The starting design is a nanobody modelled against a GIY-YIG nuclease family protein from Sphingobacterium.

Target sequence: MNTYYIYISTDANRQFLQAGMTTDIQQIALLNRVVFLEMYTNQADAEKKLNELSFGRIVRERLVRKQNPNWLNLHLPIPNNKKAAVYA

Starting nanobody: QVKLQESGGGLVQPGGSLRLSCASSVPVNRSILNGWYRQAPGKQRELVAGISSGGHPNYADSVKGRFTISRDDAKNTVFLQMNSLTTEDTAVYYCNAVRVYRKDAFDYWGQGTQVTVSS

In silico complex, binder last:
């Protein structure tokens, strides 16, 4: 039984807000910036959420503002504050 | 390295309650997805409750209204409150954390805690 992930991805200037669904967390790691991420227990509930988000950009923006008001990229920082000093 | 440790499982009668805890060696905040899975004998492991990046819970239909997932950032702990238990909830329960970095992502799992609902 698969876990379904719903995401919203964007770029640095918020020119796009793209919603999508995947069962593979590696796909989420390859996105530009991820500003919303949620787990679903079944495909039908995930598809219903994705369909809701497809109604328009304002729907996706409202969701992001509610749950991630600072628009933080949910990709964790590489474990390296200055890119090299942390790898030991 | 992320370490997760479940506790709170045990034997309980139908209609009873248990509270599972999952202690995390890393912060359990909006940068991490957390979930509780269960696996009954002979069945595939299934997600029963998840908490979104923004802290919003989701539940499997079979547990909605009876189970509550929550997290306590100060304690680095994720909880699963299980009420109105039935024999069909008997399973090993695992906590899960998902950490996503640029170009790589990881699942982390606890060892599991047994929940047995029996009269």
């Amino acid at each position: 039984m698969n876990t379904y992930y719903i995401y919203i991805s964007t770029d640095a200037n918020r020119q796009f807000l793209q919603a999508g669904m995947t069962t593979d967390i590696q796909q989420i790691a390859l996105l530009n910036r991820v500003v919303f991420l949620e787990m679903y227990t079944n495909q039908a509930d995930a598809e219903k959420k994705l369909n809701e988000l497809s109604f328009g950009r304002i729907v996706r923006e409202r969701l992001v503002r509610k749950q991630n008001p600072n628009w933080l990229n949910l990709h964790l920082p590489i474990p390296n504050n200055k890119k090299a000093a942390v790898y030991a | 390295q992320v370490k997760l440790q479940e506790s709170g499982g045990g034997l309980v009668q139908p209609g009873g309650s248990l509270r599972l805890s999952c202690a995390s060696s890393v912060p359990v905040n909006r940068s991490i997805l957390n979930g509780w899975y269960r696996q009954a004998p002979g069945k595939q492991r299934e997600l029963v409750a998840g908490i979104s990046s923004g802290g919003h819970p989701n539940y499997a239909d079979s547990v909605k209204g009876r189970f509550t997932i929550s997290r306590d950032d100060a304690k680095n702990t994720v909880f699963l409150q299980m009420n109105s238990l039935t024999t069909e909830d008997t399973a090993v329960y695992y906590c899960n954390a998902v950490r996503v970095y640029r170009k790589d992502a990881f699942d982390y799992w606890g060892q599991g805690t047994q929940v047995t609902v029996s009269s």

Every structure and effect described here is a model's prediction, plausible but untested by experiment. Residues are numbered sequentially along each chain, without an antibody numbering scheme.

The nanobody covers the target's strands, with L33 of its CDR1 loop resting on target Y5, L37 and M39. In CDR2, S53 hydrogen-bonds to the backbone of target L37, while H56 and N58 bond to target E38. CDR3 spans the target's helix around I25 and its loop around L76, and framework residues Y37 and L47 lean on target M39. Each variant changes the best nanobody so far, the incumbent.

Would V100->G + Y101->F + D104->E help or hurt the interaction? V100 sits against target I28, A29 and H75 and pairs backbones with target L76. Y101 lies on target L76 and P79, while D104 grazes the helix.

Result: Hurt, and badly, in the prediction. No reliable pose emerges. Glycine may remove packing and loosen CDR3, though its part cannot be separated from the other changes.

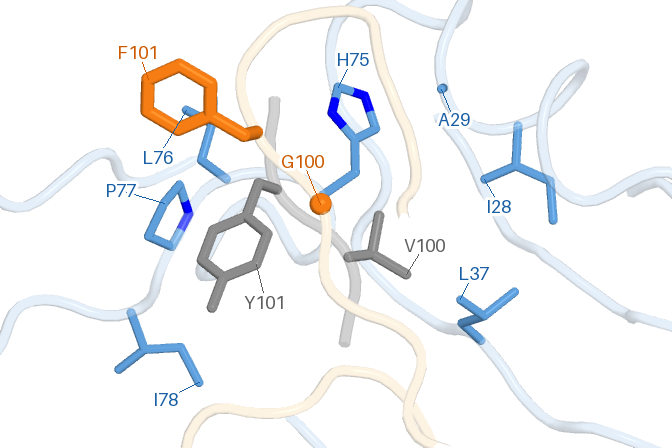
V100->G and Y101->F near target I28, A29, H75 and L76, with old side chains gray, new ones orange and target residues blue. Here and below, any dashes link polar atoms that lie close in one sampled model; the text goes by what most predictions agree on, which may be fewer bonds.

Does S31->E + L33->I damage binding? In CDR1, S31 touches target L76, and L33 covers target Y5, L37 and M39.

Result: It does; predicted binding suffers greatly. E31 finds no lasting partner, I33 misses target Y5, and binder S52 loses its bond to target Q67. A charge may be unwelcome beside leucine, and isoleucine's earlier branch may fit the strands poorly.

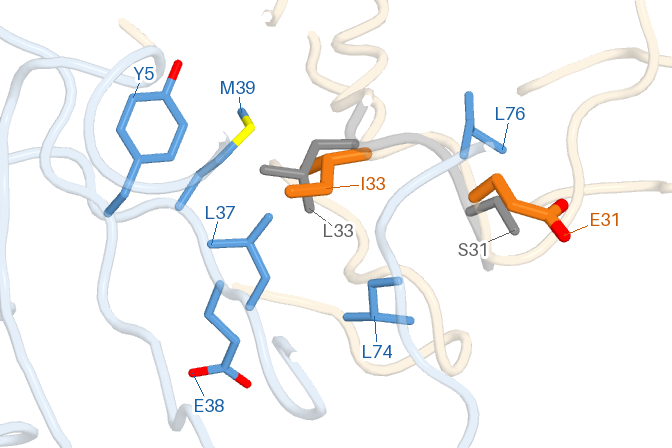
L33->I and S31->E with target Y5, L37, M39 and L76.

Does L33->D + G54->R + F106->Y favour or disfavour binding? L33 occupies the hydrophobic strand patch, whereas G54 only brushes target Q67, and F106 target I25.

Result: It strongly disfavours predicted binding. The model cannot place the nanobody with confidence. Burying aspartate's charge against greasy side chains is a likely cost.

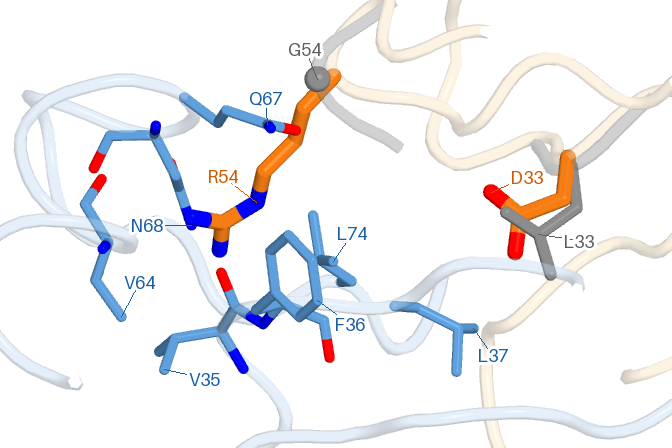
L33->D and G54->R, laid onto the earlier pose, near target F36, L37, Q67 and N68.

Is G35->K + R102->W predicted to be the better binder? G35 in CDR1 skims target M39, and R102 in CDR3 skims target A29, N32, H75 and L76.

Result: No, predicted comparable, so the incumbent stays. K35 rests on target M39, and W102 on target L30 and I78, but framework contacts with target M1, T3 and T41 disappear. Gains and losses may cancel.

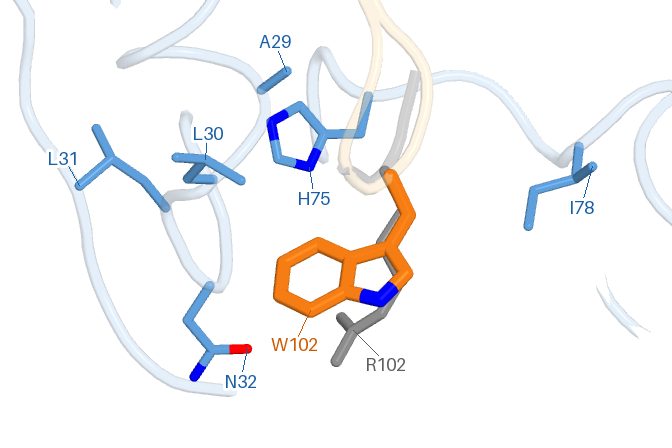
R102->W among target A29, L30, N32 and I78.

How does L33->G + Y101->R stack up against the incumbent? L33 lies on the target's strands, and Y101 on target loop residues L76 and P79.

Result: Far behind it on predicted binding. There is no dependable pose to inspect, but deleting one hydrophobic side chain and trading a ring for a charge plausibly weakens both patches.

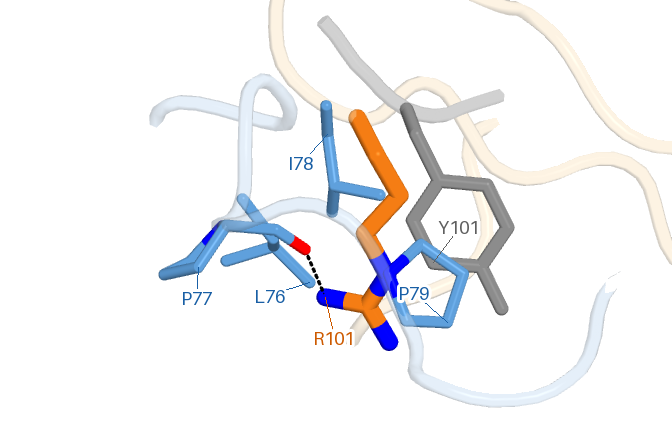
Y101->R beside target L76, P77, I78 and P79.

Would N29->R + S53->N help or hurt? N29 in CDR1 has no regular partner, while S53 hydrogen-bonds to the backbone of target L37.

Result: Help, the model predicts, and this becomes the incumbent. R29 still holds nothing steadily, and N53 gives up the strand bonds to graze target L74. Binder Y101 trades target P79 for I78, and binder S52 leaves target E38. These contacts do not readily explain the gain.

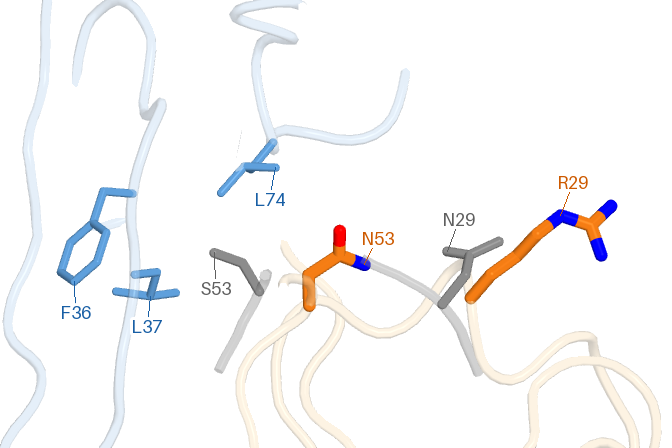
S53->N and N29->R with target F36, L37 and L74.

Does R30->L + L33->K + D104->N damage binding? R30 lightly touches target L76, and D104 the helix. L33 now contacts target Y5, L37, E38 and M39.

Result: It does; modelled binding falls sharply, with no convincing pose. Although target E38 is nearby, the patch is largely nonpolar and probably suits lysine no better than aspartate.

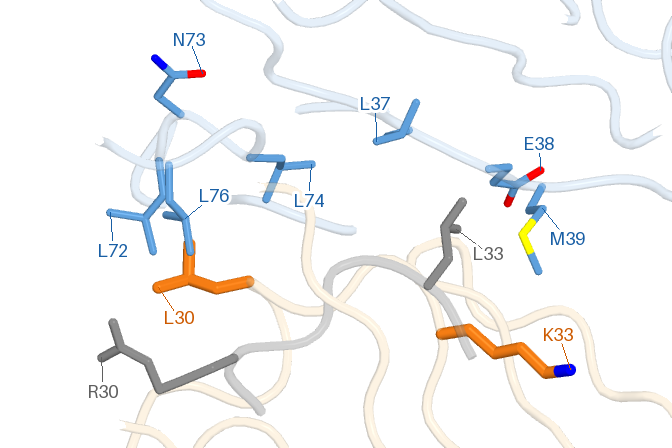
L33->K and R30->L with target L37, E38, M39 and L76.

Does V98->I + F106->Y favour or disfavour binding? In CDR3, V98 meets target I25, and F106 has no consistent contact.

Result: It does neither in the prediction, and the incumbent stands. The longer I98 reaches target Y5 as well as I25, and Y106 finds target Y87. These conservative changes seem tolerated, but their extra contacts bring no evident benefit.

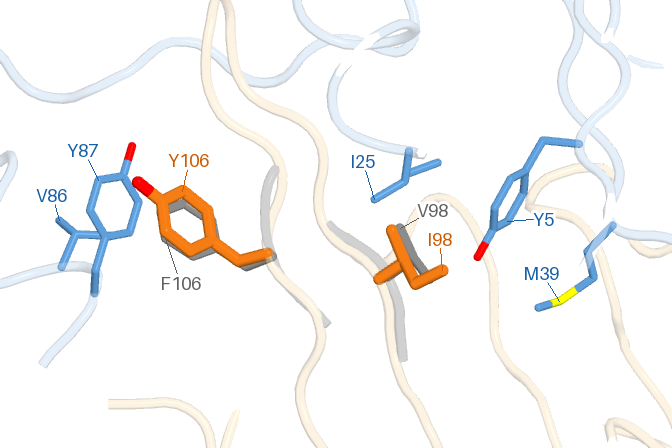
V98->I and F106->Y with target Y5, I25 and Y87.

Is N58->S + Y101->R + K103->R predicted to be the better binder? N58 bonds to the backbone of target M39 and leans on target Y40. Y101 covers target L76 through I78, and K103 pairs backbones with target A29.

Result: No, predicted far worse. The nanobody shifts, R101 has no stable contact, and S58 keeps its backbone bond but loses target Y40. R103 bonds to target L30 and N32, apparently too little to repay the lost packing.

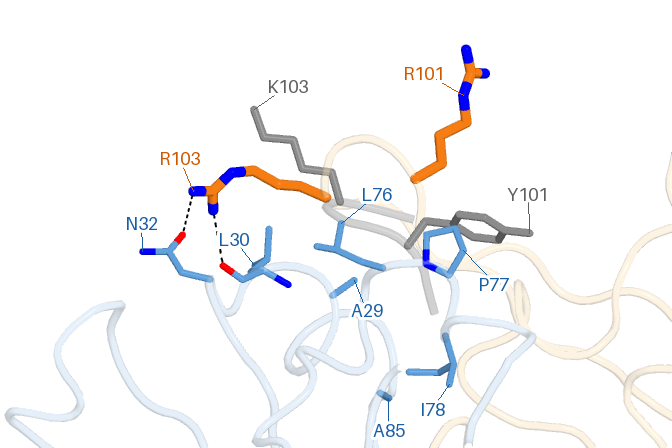
Y101->R and K103->R near target L30, N32, L76 and I78.

How does H56->I + R99->E + Y101->R stack up against the incumbent? H56 hydrogen-bonds to target E38, while R99 and Y101 both rest on target L76.

Result: Far behind it, by prediction. In an altered pose, I56 touches target Q67, and both E99 and R101 let go of the loop. Isoleucine's side chain cannot hydrogen-bond, so the grip probably weakens at CDR2 and CDR3 together.

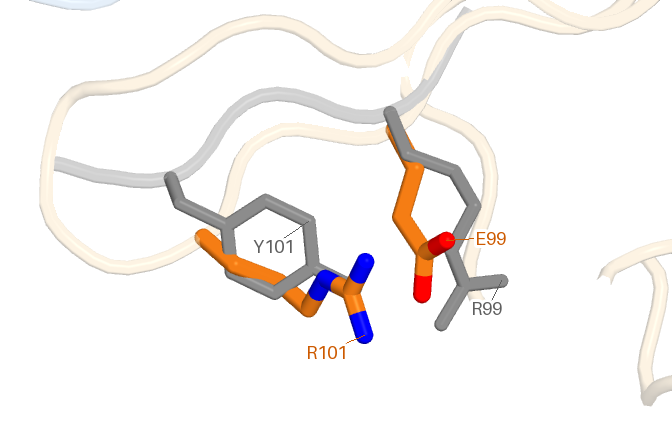
Y101->R and R99->E, with the old binder laid onto the new pose and no target residue near enough to draw.

Would N58->S + K103->R help or hurt with Y101 left in place? N58 holds target M39 and Y40, and K103 the backbone of target A29.

Result: Hurt, with a large predicted loss. S58 again misses target Y40, R103 moves to target L30, and the nanobody shifts to put its R29 against target I78. This pair is thus costly even without Y101->R, perhaps because serine is too short to stand in for asparagine.

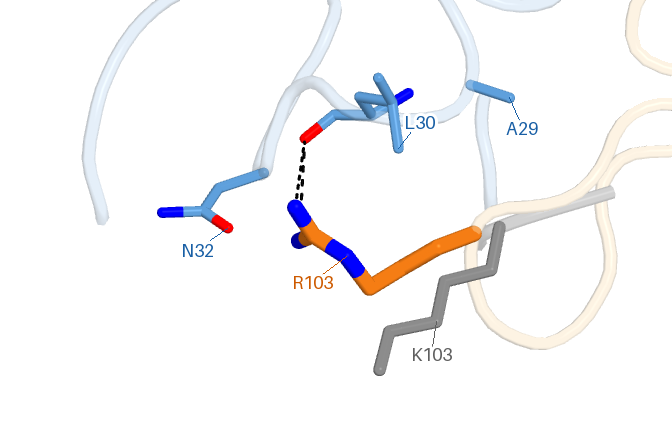
K103->R beside target A29, L30 and N32.

Does N58->G + R99->E damage binding? N58 sits along the strand at target M39 and Y40, and R99 against target L76.

Result: It does; expected binding suffers heavily. G58 scarcely reaches target M39, E99 disengages, and the pose moves, separating binder V98 from target I25. This fits an anchoring role for N58, though the charge reversal at 99 may share the blame.

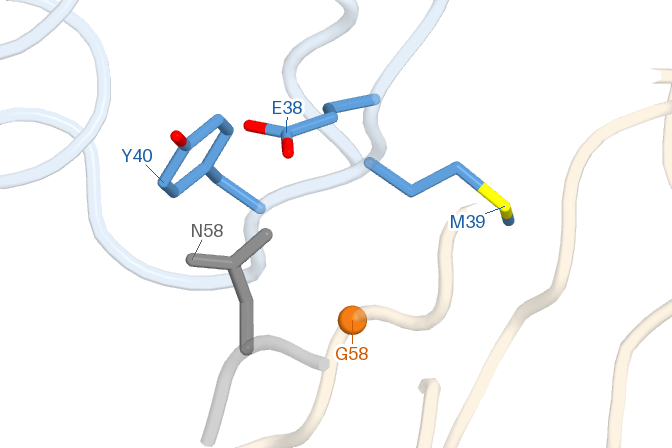
N58->G beside target E38, M39 and Y40.

Does H56->D + Y59->W favour or disfavour binding? In CDR2, H56 lies against target E38 and bonds to it, while Y59 just brushes target T41.

Result: It disfavours binding in the model. The pose shifts, W59 meets target Y87, and D56 bonds to target Q67 and, through its backbone, target E38. Its negative charge sits close to that glutamate, making repulsion a likely cost.

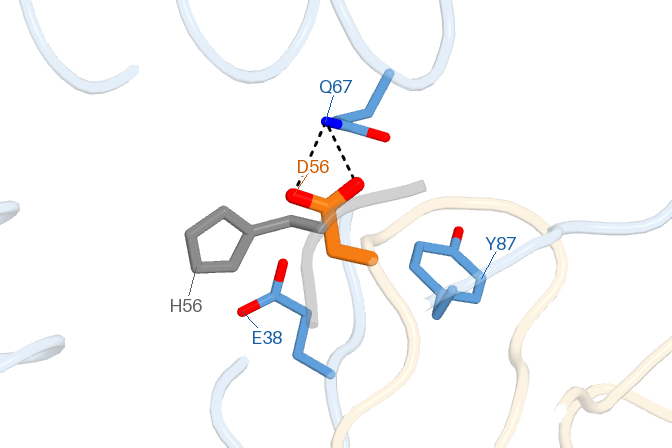
H56->D with target E38, Q67 and Y87.

Is H56->N + R99->E + Y101->H predicted to be the better binder? H56 engages target E38, R99 target L76, and Y101 target L76 through I78.

Result: No, predicted much worse. Yet N56 still bonds to target E38, E99 still touches target L76, and H101 adds bonds to the loop's backbone. The contacts leave the drop largely unexplained, though reversed charge or smaller side chains could matter.

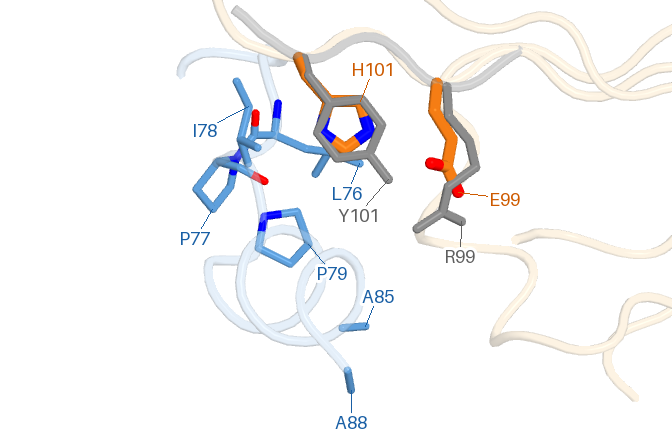
Y101->H and R99->E near target L76, P77 and I78.

How does L33->W + H56->N + N58->W stack up against the incumbent? All three original residues sit along the target strand running from L37 to Y40.

Result: Far behind it on computed binding. No trustworthy pose forms. Two bulky tryptophans may be more than this closely fitted surface can accommodate.

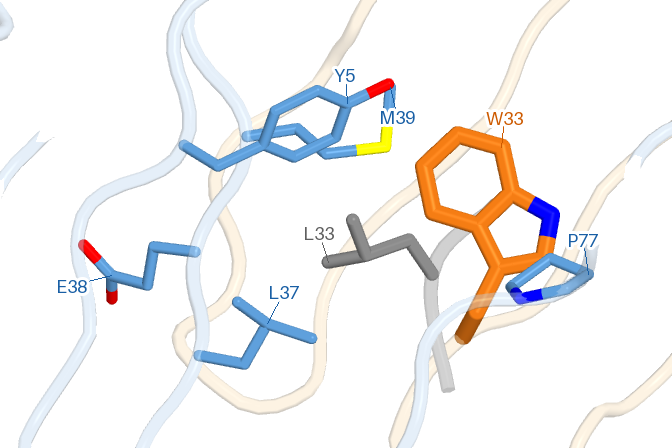
L33->W with target Y5, L37, E38 and M39.

Would G54->I + V98->I + V100->T help or hurt? G54 hardly touches target Q67, and V98 rests on target I25. V100 contacts target I25, I28, A29 and H75 and pairs backbones with target L76.

Result: Help, in the prediction, and all three changes enter the new incumbent. As the pose adjusts, I54 nestles against target N68, L72, L74 and I78, and I98 adds target Y5. T100 hydrogen-bonds to target H75, and binder N53 to the backbone of target L74. Covering the greasy loop and giving the histidine a polar partner are both plausible gains, but no variant isolates either.

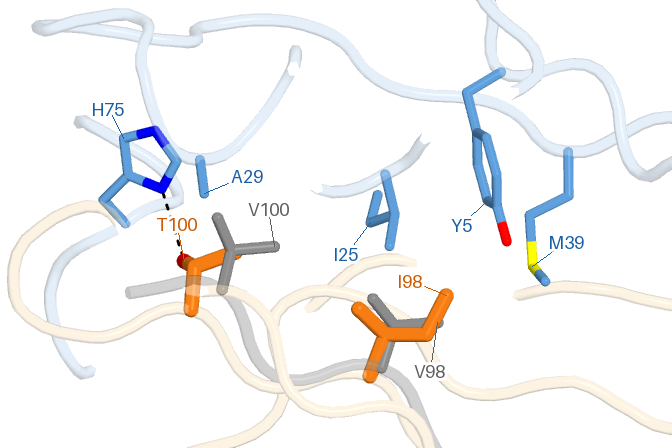
V100->T and V98->I, with the old binder laid onto the new pose, near target Y5, I25, A29 and H75.

Does R29->Y + G55->S + K103->Y damage binding? R29 skims the target loop around P77, and G55 skims target K83. K103 now bonds to target Q26, L30 and N32.

Result: It doesn't; predicted binding is stable, and the incumbent remains. Y29 settles on target P77, S55 stays marginal, and Y103 lies on target L30 without the lysine's bonds. Those bonds may be dispensable, or new packing may offset them.

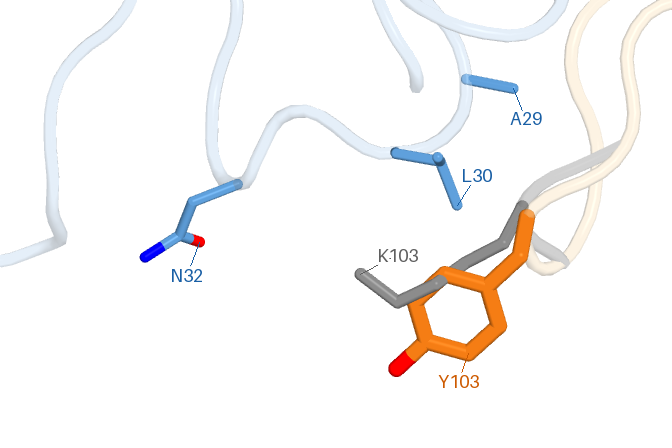
K103->Y beside target A29, L30 and N32.

Does N53->Y + A105->T favour or disfavour binding? N53 bonds to target L74 and touches target I78. A105 sits on target I25, its backbone bonded to target Q26.

Result: It disfavours modelled binding by a wide margin. Y53 bonds to the backbone of target N73 and L76, and T105 adds a bond to target Q26. However, binder I54 loses target L74, and the framework loses contacts with target M39 and T41. The larger side chains may wedge other parts of the interface apart.

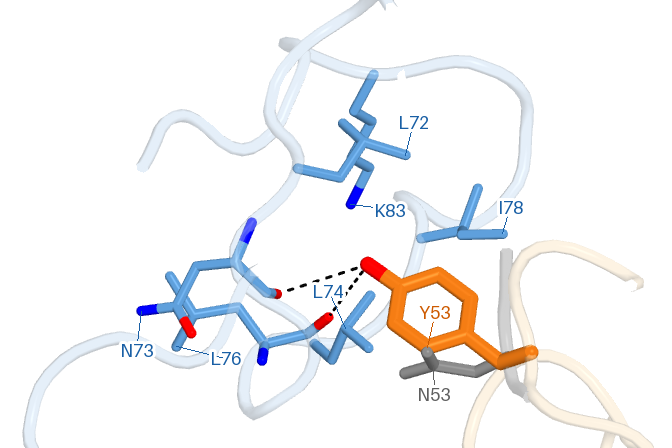
N53->Y among target L72, N73, L74, L76 and I78.

Is P57->F + K103->R + D104->Y predicted to be the better binder? P57 has no settled contact, K103 bonds to target Q26, L30 and N32, and D104 grazes target Q26 and A29.

Result: No, predicted worse. F57 reaches target A88, Y104 remains peripheral, and R103 lacks the bond to target N32. Since Y103 also lacks that bond with no net penalty, the cause may lie elsewhere, perhaps in losing proline's stiffening of CDR2.

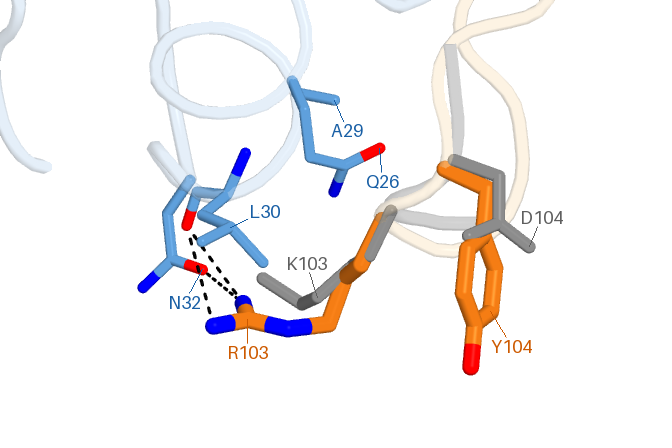
K103->R and D104->Y near target Q26, A29, L30 and N32.

The best design overall carries N29->R + S53->N + G54->I + V98->I + V100->T. Its interface is confidently modelled, and it is predicted to bind far better than the starting nanobody.

Final nanobody: QVKLQESGGGLVQPGGSLRLSCASSVPVRRSILNGWYRQAPGKQRELVAGISNIGHPNYADSVKGRFTISRDDAKNTVFLQMNSLTTEDTAVYYCNAIRTYRKDAFDYWGQGTQVTVSS

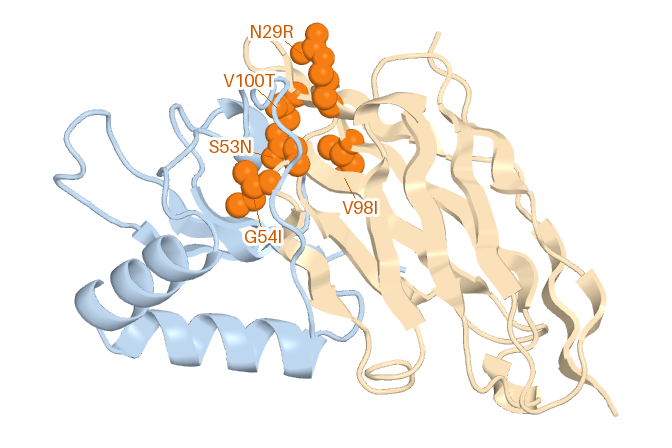
The whole final complex, with the target pale blue, the binder pale orange and side chains that differ from the start as orange spheres.

On the target's strands, the predictions favour a fitted hydrophobic centre with a polar rim. Binder L33 covers target Y5, L37 and M39, supported by framework Y37 and L47, and every variant replacing that leucine fares far worse, though always alongside other changes. Beside it, binder H56 and N58 supply hydrogen bonds to target E38, Q67 and the M39 backbone.

Against the target's loop, the favoured combination is a modest polar residue at binder position 53, a branched hydrophobic one at 54, and threonine at 100 facing target H75. At the helix, binder I98 and the small A105 cover target I25, while position 103 appears more forgiving.

The predictions argue against charge or altered shape at binder position 33, an acid at 56, and trimming N58. Variants that make 99 acidic, replace Y101, or enlarge 53 and 105 together also do poorly. New contacts alone are a weak guide, since they often come at the expense of others.